Q: The target is a bacterial helix-turn-helix domain protein: MKAARLETSPRLQRVLDYLSDGREHSTLDIVVGASVCAVNSCIAELRANGYHITCRREGDVWLYRLVARAEAA

The starting binder is an antibody Fv: VH: QVQLQQSRAELARPGASVKMSCKASGYTFNFGIIQWVKQRPGQALEWIGYIYILSGSTKNNQKFKDKATLTADKSSSTAYMQLSSLTSDDSAVYYCARLFLGLWYWGQGTTLTVSS VL: DIVLTQSPAILSVTPGDSVSLSCRASQSVRDFLHWYQQRSHESPRLLITYATLSASGIPSRFSGNGSGTDFTLNINSVETEDFGMYFCQQTGYDPYTFGGGTKLEIK

The predicted pose of the binder on its target:
């Protein structure tokens, strides 16, 4: 497994928790709200942990939204 | 799969405080936002606030600012709501609901009766 | 605060009828609109999430449409277990708000 496991990664847990309101958040929102620096890496690792996080562009800003959860398998 | 279990019914006297719980279970890692909602008999639902289970961050409806205090214990995945300075207007069913994978899952409700 | 106005307040119908329930927001809530059913003495039951998506296990006769300010819950061929209260909730903006509800009752 190349991504950090969610259970042992406080930074991934903070990002996941911040996105758990189901709303859209910009890269900067996530930096500030989840206290992380490497947002793109955190999103990629969360996706590798099975979370569906959509991304869309509005103007010059990318917006992320948690829409699905990994199945327990 | 995802279960919300609320604490049992409460009977209280005016002026007292009560603390009710909402436990999220059915998954190995629990995260999310839990909203709290009040419903008086025969009436519409009123939003009290929400809390993030892991961070403990909250947002409260201004109407309930001095009435309801929301907390969470991330180690047990349990959210709590404390209601203070109870009056008969606080008699209601209180629900919690958790957002999980785009779906709102509701607890069974906790009935509070405040009688003088 | 975003006001959600549900109409009609009461719908009296015969089983087999098809109905539409309206929820109108005082300002755009995009797709952050949810529909619930509540039978007497029960917890709310999620029917439709994010305006159009069916919740798990919800019969196909329930559908939602709309975005922004105007939302509709459709019930094709009402069944006897469908009678009760229906309400909408927006979660796009703080504070979350609920509509006043529509009572679906037997004619």
């Amino acid at each position: 497994m190349k991504a950090a496991r969610l259970e042992t990664s406080p930074r991934l847990q903070r990002v996941l928790d911040y996105l758990s309101d189901g709303r859209e958040h910009s890269t900067l929102d996530i930096v500030v709200g989840a206290s992380v620096c490497a947002v793109n890496s955190c999103i990629a690792e969360l996706r590798a942990n099975g979370y569906h996080i959509t991304c869309r562009r509005e103007g010059d800003v990318w917006l992320y939204r948690l829409v699905a959860r990994a199945e327990a398998a | 799969q995802v279960q919300l279990q609320q604490s049992r019914a409460e009977l209280a006297r005016p002026g007292a405080s009560v603390k009710m719980s909402c436990k999220a279970s059915g998954y190995t890692f629990n995260f999310g936002i839990i909203q709290w909602v009040k419903q008086r008999p025969g009436q519409a639902l009123e939003w009290i606030g929400y809390i993030y289970i892991l961070s403990g961050s909250t947002k409260n409806n201004q109407k309930f600012k001095d009435k309801a205090t929301l907390t969470a214990d991330k180690s047990s995945s349990t959210a709590y709501m404390q209601l203070s300075s109870l009056t008969s207007d606080d008699s209601a069913v209180y629900y919690c609901a958790r957002l999980f994978l785009g779906l709102w899952y509701w607890g069974q409700g906790t009935t509070l009766t405040v009688s003088s | 605060d975003i006001v959600l106005t549900q109409s009609p307040a009461i719908l009296s119908v015969t089983p087999g009828d098809s109905v539409s329930l309206s929820c109108r927001a005082s300002q755009s809530v995009r797709d952050f609109l949810h529909w619930y059913q509540q039978r007497s003495h029960e917890s709310p039951r999620l029917l439709i999430t994010y305006a159009t998506l069916s919740a798990s296990g919800i019969p196909s006769r329930f559908s939602g449409n709309g975005s922004g300010t105007d939302f509709t819950l459709n019930i094709n061929s009402v069944e006897t277990e469908d009678f009760g209260m229906y309400f909408c909730q927006q979660t796009g903006y703080d504070p979350y708000t609920f509509g006043g509800g529509t009572k679906l009752e037997i004619k």

Where do they meet?

A: The heavy chain (HC) covers the target's helix from Q13 to S20 and the adjoining D21. The light chain (LC) faces R23, E24 and R65. Numbering runs sequentially along each chain, and residues without HC or LC belong to the target. All structures and binding changes here are computed, not measured.

Q: HC G32, in CDR-H1, grazes D17 and S20. How does binding shift with HC G32A?

A: Sharply downward, by prediction. No reliable pose emerges, which suggests there is little room for even a methyl group against the helix.

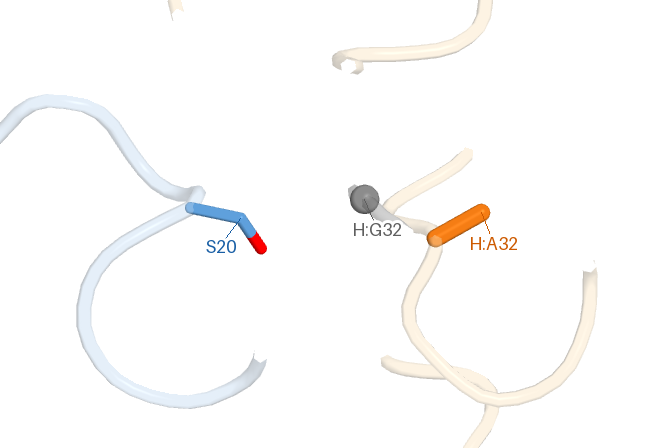
HC G32A near target S20, with the old side chain gray, the new one orange and target residues blue. In every panel, a dashed line is a polar contact in that particular model; some don't hold up in repeat predictions, and the text doesn't count them.

Q: LC F32, in CDR-L1, lies against R23 and R65. Can I order LC F32Y without losing binding?

A: Yes, predicted binding improves, and this becomes the parent sequence. Tyrosine keeps the packing and hydrogen-bonds to the E24 backbone, so its hydroxyl probably helps anchor the loop.

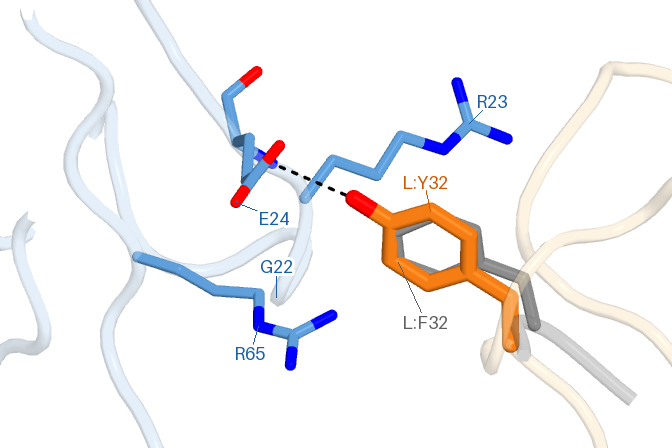
LC F32Y with target G22, R23, E24 and R65.

Q: HC I33 contacts S20 and D21, HC Y50 brushes R23, and LC G92 makes a backbone hydrogen bond to R23. Does HC I33L/HC Y50W/LC G92D improve or spoil binding?

A: It is predicted to spoil it badly. Leucine retains only D21, tryptophan finds no stable contact, and aspartate loses the bond to R23. Looser hold on this loop may be responsible, but no single swap can be blamed.

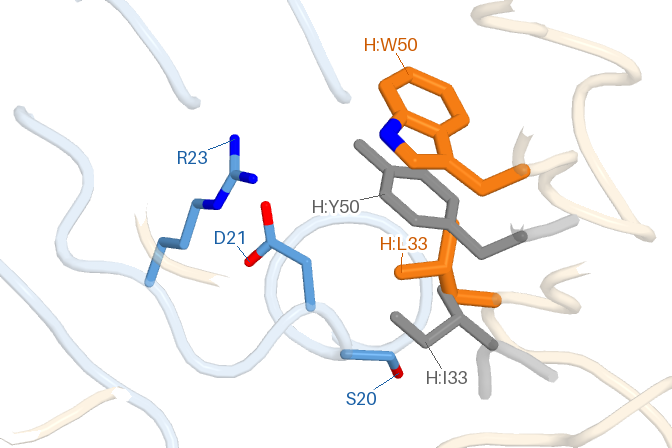
HC I33L/HC Y50W with target S20, D21 and R23.

Q: HC Y52, in CDR-H2, rests on D21 and hydrogen-bonds to it. LC Y96 skims D21 and R23. Could HC Y52K/LC Y96W boost binding?

A: No, modelled binding falls steeply. Lysine reaches D17 and the Y18 backbone while tryptophan only skims R23. Losing tyrosine's grip on D21 is a plausible cause.

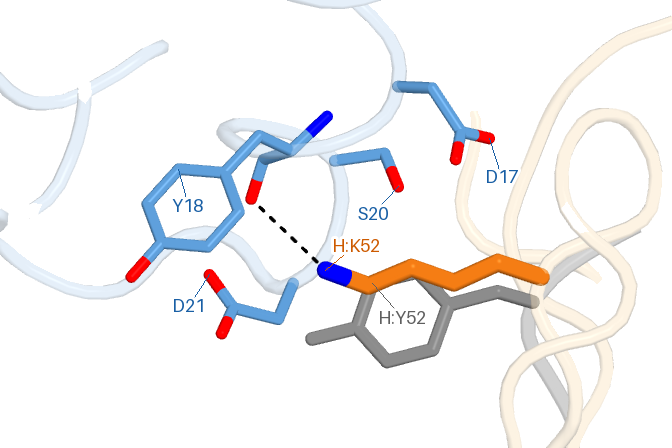
HC Y52K with target D17, Y18 and D21.

Q: HC N30 has no stable target contact. How does binding shift when it joins those swaps, in HC N30T/HC Y52K/LC Y96W?

A: Downward from the parent sequence, by prediction. Lysine touches D21 without tyrosine's hydrogen bond, and two LC backbone bonds to R23 disappear. Threonine makes no lasting contact, leaving the milder drop unexplained.

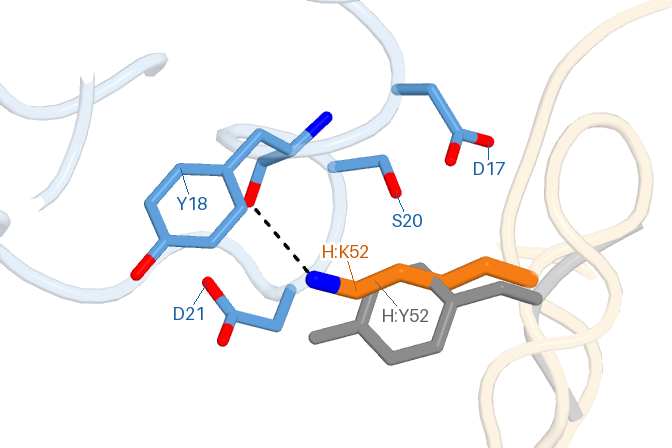
HC Y52K with target D17, Y18, S20 and D21.

Q: HC F31 lies on L16, HC L101 in CDR-H3 lies on Y51 and L66, and LC Y96 remains peripheral. Is HC F31V/HC L101E/LC Y96W safe to order?

A: Yes, binding is expected to improve, making this the parent sequence. Valine fits against Q13, L16 and D17, glutamate forms a salt bridge with R69, and tryptophan brushes R23. HC G32 and HC I33 gain backbone bonds to the helix, although two LC backbone bonds to R23 go. Closer seating and charge pairing may both help, but the credit is shared.

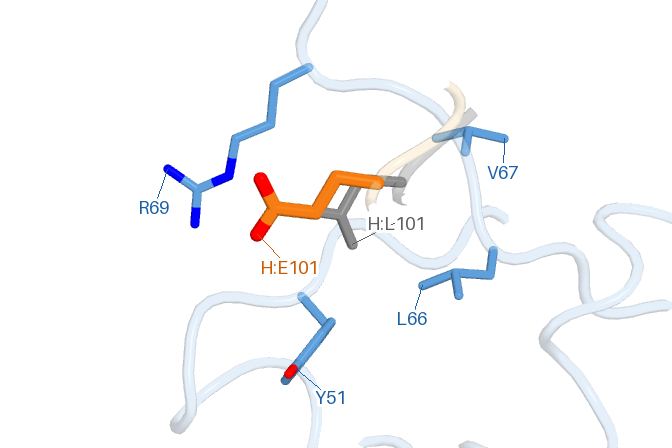
HC L101E with target Y51, L66 and R69.

Q: HC Y52 now packs against D17 and D21, still hydrogen-bonding to D21. Does HC Y52K alone help or hurt?

A: It hurts predicted binding greatly. Lysine forms a salt bridge with D21, yet the backbone bonds from HC G32 and HC I33 vanish. A flexible, charged chain apparently cannot replace the rigid ring and its hydroxyl, even beside two aspartates.

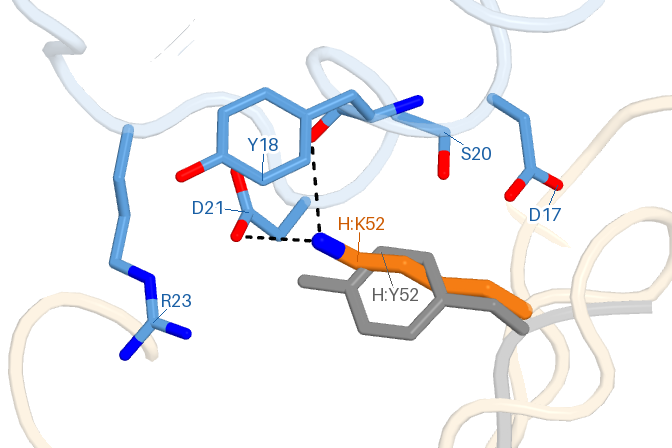
HC Y52K with target D17, Y18, D21 and R23.

Q: HC L99 touches D21, and LC L53, in CDR-L2, touches A72. Could HC L99F/LC L53I boost binding?

A: No, computed binding stays about level, so the parent sequence stands. Phenylalanine reaches S20, G22 and L66, while isoleucine loses contact. The added packing may be offset by losing the R69 salt bridge.

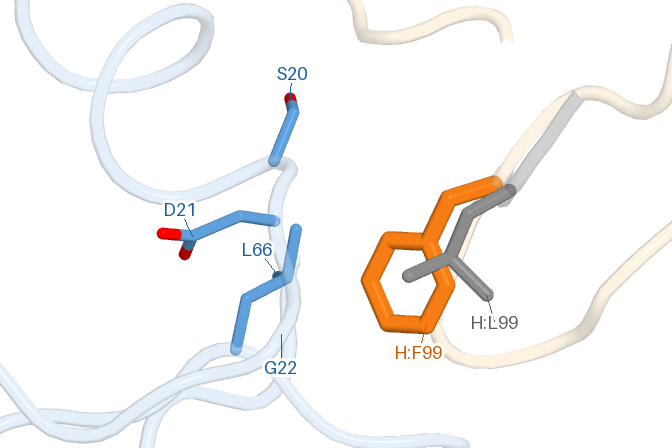
HC L99F with target S20, G22 and L66.

Q: HC I33 packs on S20 and D21, with a backbone bond to S20, and HC Y52 holds D17 and D21. Which way does HC I33L/HC Y52K shift binding?

A: Far downward, in the model. Leucine keeps the packing but not the bond, and lysine again pairs with D21. The tyrosine's removal could account for the drop by itself.

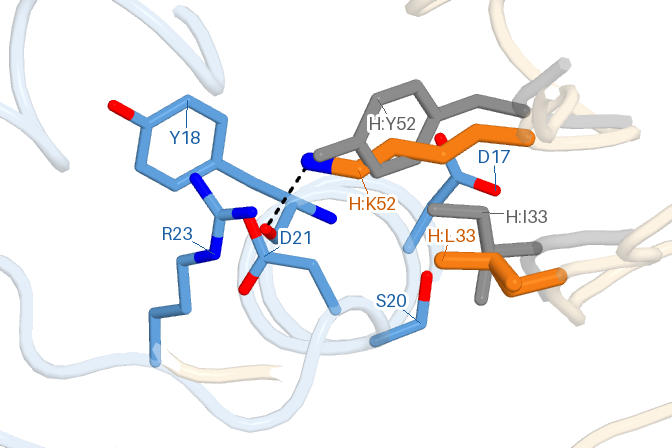
HC I33L/HC Y52K with target D17, S20 and D21.

Q: HC Y52 and HC L99 both contact D21. Can I order HC Y52K/HC L99F without losing binding?

A: No, a large loss is predicted. Lysine sits by D17 and Y18, and phenylalanine by G22. Neither holds D21, so a ring at HC 99 seems no substitute for one at HC 52.

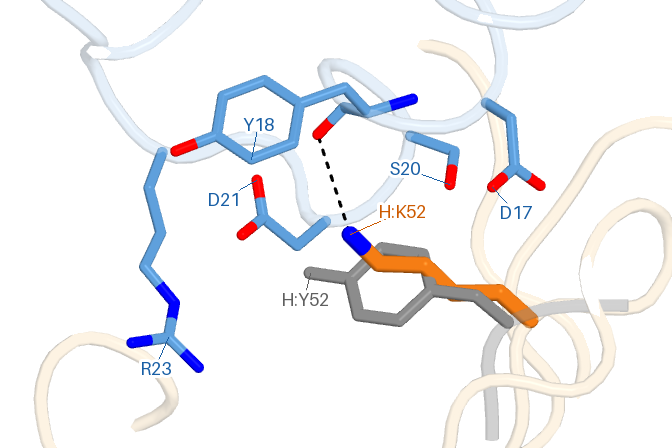
HC Y52K with target D17, Y18 and D21.

Q: With HC Y52 on D17 and D21, and LC L53 on A72, does HC Y52K/LC L53I improve or spoil binding?

A: It is expected to spoil it. Isoleucine moves to E71, and lysine bridges to D21 while the same two backbone bonds to the helix disappear. The missing tyrosine is again the likely cause.

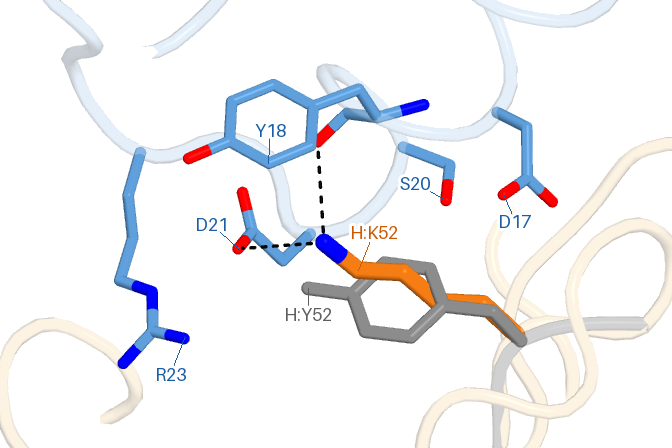
HC Y52K with target D17, Y18, S20 and D21.

Q: Could LC L53I alone, changing the residue against A72, boost binding?

A: No, predicted binding barely moves. Isoleucine has no steady partner, suggesting that this contact with the target's tail matters little.

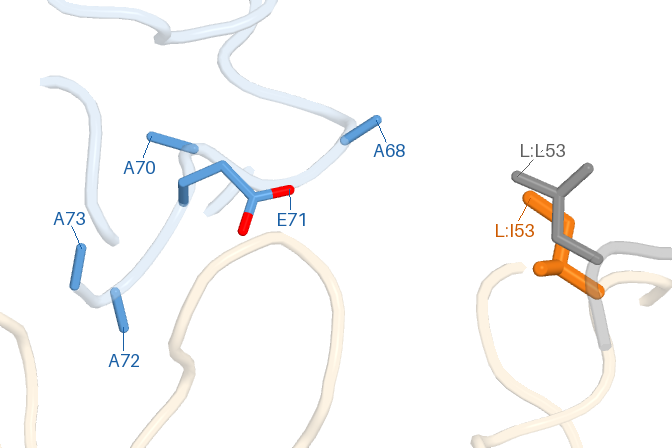
LC L53I with target E71, A72 and A73.

Q: How does binding shift with just HC L99F, replacing the leucine on D21?

A: The model shows essentially no shift, and the parent sequence stays. The ring meets S20, G22 and L66, but HC I33 loses its bond to S20, perhaps an even trade.

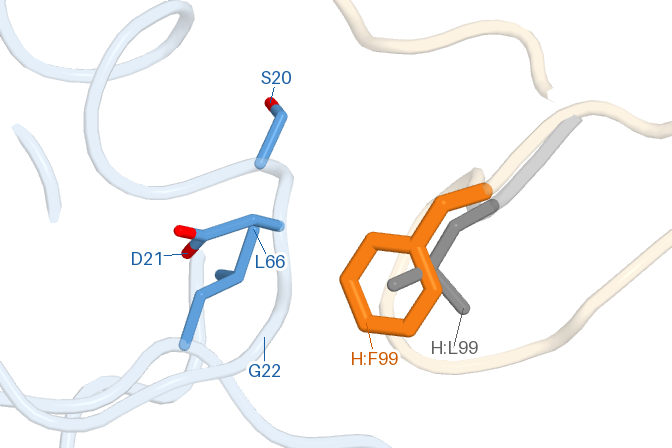
HC L99F with target S20, D21, G22 and L66.

Q: HC V31 contacts Q13, L16 and D17, HC S55 makes a backbone bond to D17, and LC D31 pairs with R65. Is HC V31W/HC S55V/LC D31W safe to order?

A: No, predicted binding drops heavily. The HC swaps preserve their contacts, but the LC tryptophan merely rests against R65. The lost salt bridge or added bulk could be responsible.

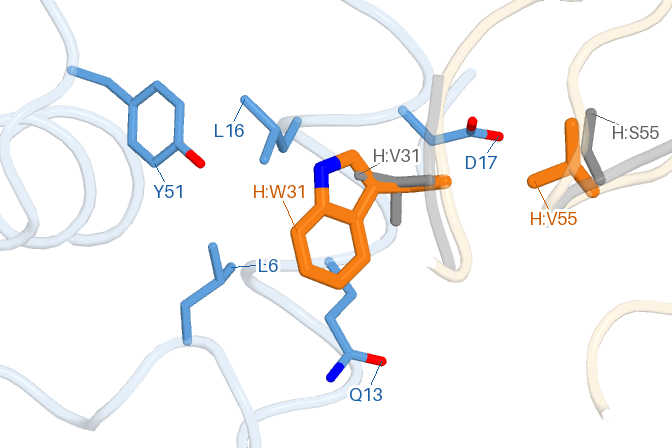
HC V31W/HC S55V with target Q13, L16 and D17.

Q: HC G32 makes a backbone bond to D17. LC R30 pairs with E24 but sits near the like-charged R56, and LC D31 pairs with R65. Does HC G32T/LC R30Q/LC D31Y help or hurt?

A: It hurts severely, by prediction. Both salt bridges go, though tyrosine hydrogen-bonds to R65. Threonine loses the D17 bond and may crowd the helix, as alanine seemed to. This mutant cannot separate those costs.

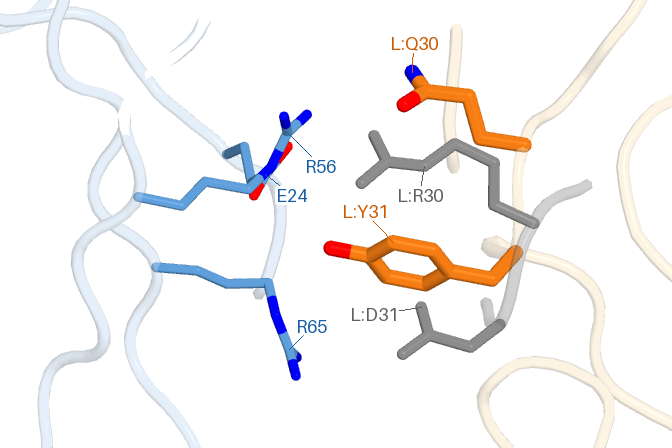
LC R30Q/LC D31Y with target E24, R56 and R65.

Q: HC L99 touches D21, while HC W104 makes no steady target contact. Could HC L99F/HC W104F boost binding?

A: Yes, a gain is predicted, giving a new parent sequence. HC F99 stays on D21 and HC F104 stays off the target, but HC F100 now packs against L16, Y51 and L66. Since HC L99F alone was neutral, HC W104F probably contributes, alone or jointly, perhaps by letting CDR-H3 settle onto that hydrophobic patch.

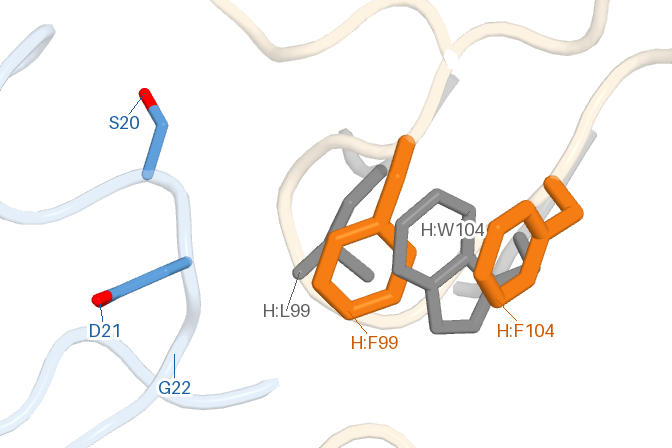
HC L99F/HC W104F with target S20, D21 and G22.

Q: HC T28 has no lasting contact, HC I33 rests on S20 and D21, and LC Y50 rests on A68. How does HC T28N/HC I33Y/LC Y50D shift binding?

A: Strongly downward, in the prediction. Asparagine stays out of contact, the new tyrosine bonds to the Y18 backbone, and aspartate pairs with R65. However, HC Y52 loses its bond to D21, so the bulkier neighbor may be displacing it.

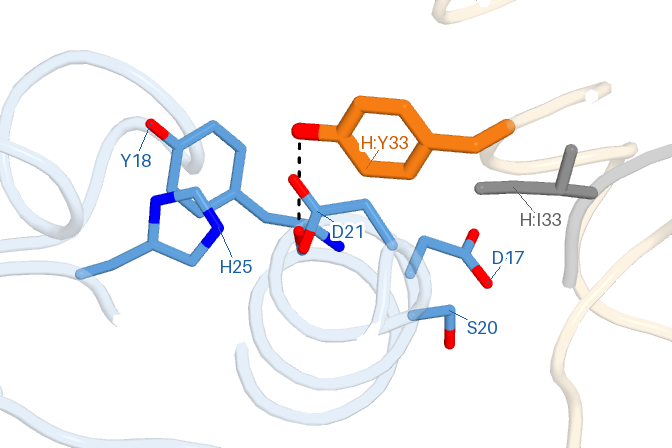
HC I33Y with target Y18, S20 and D21.

Q: Which design comes out best overall?

A: The one carrying HC F31V/HC L99F/HC L101E/HC W104F/LC F32Y/LC Y96W, with a confidently modelled interface and much better predicted binding than the start: VH: QVQLQQSRAELARPGASVKMSCKASGYTFNVGIIQWVKQRPGQALEWIGYIYILSGSTKNNQKFKDKATLTADKSSSTAYMQLSSLTSDDSAVYYCARFFEGLFYWGQGTTLTVSS VL: DIVLTQSPAILSVTPGDSVSLSCRASQSVRDYLHWYQQRSHESPRLLITYATLSASGIPSRFSGNGSGTDFTLNINSVETEDFGMYFCQQTGYDPWTFGGGTKLEIK

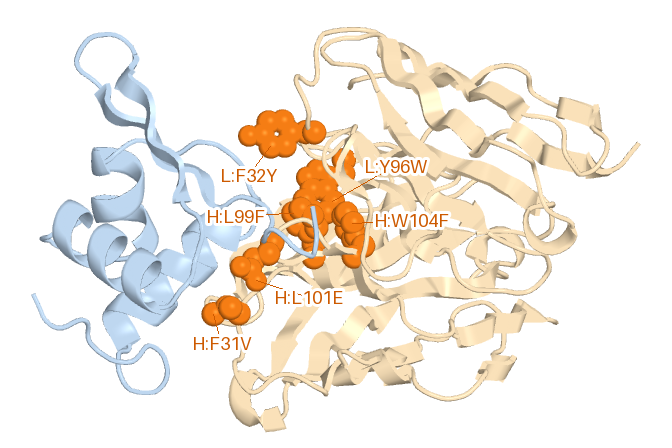
The final complex, with the target pale blue, the binder pale orange and changed side chains as orange spheres.

Q: What does this target want from a binder?

A: Along the helix and D21, the predictions favor glycine at HC 32, tyrosine at HC 52, and compact hydrophobic residues at HC 31 and HC 33. HC F100 covers L16, Y51 and L66, in a loop with phenylalanine at HC 99 and HC 104. LC 32 prefers tyrosine, which adds hydrogen bonding around the G22–E24 loop.

The favored design also pairs charges: HC E101 with R69, LC D31 with R65, LC D94 with R23, and LC R30 with E24. The predictions argue against a side chain at HC 32 or lysine at HC 52, and, less conclusively, against replacing HC I33 or the charged CDR-L1 residues. A new salt bridge is not expected to pay if it disturbs the fit around D17 and D21.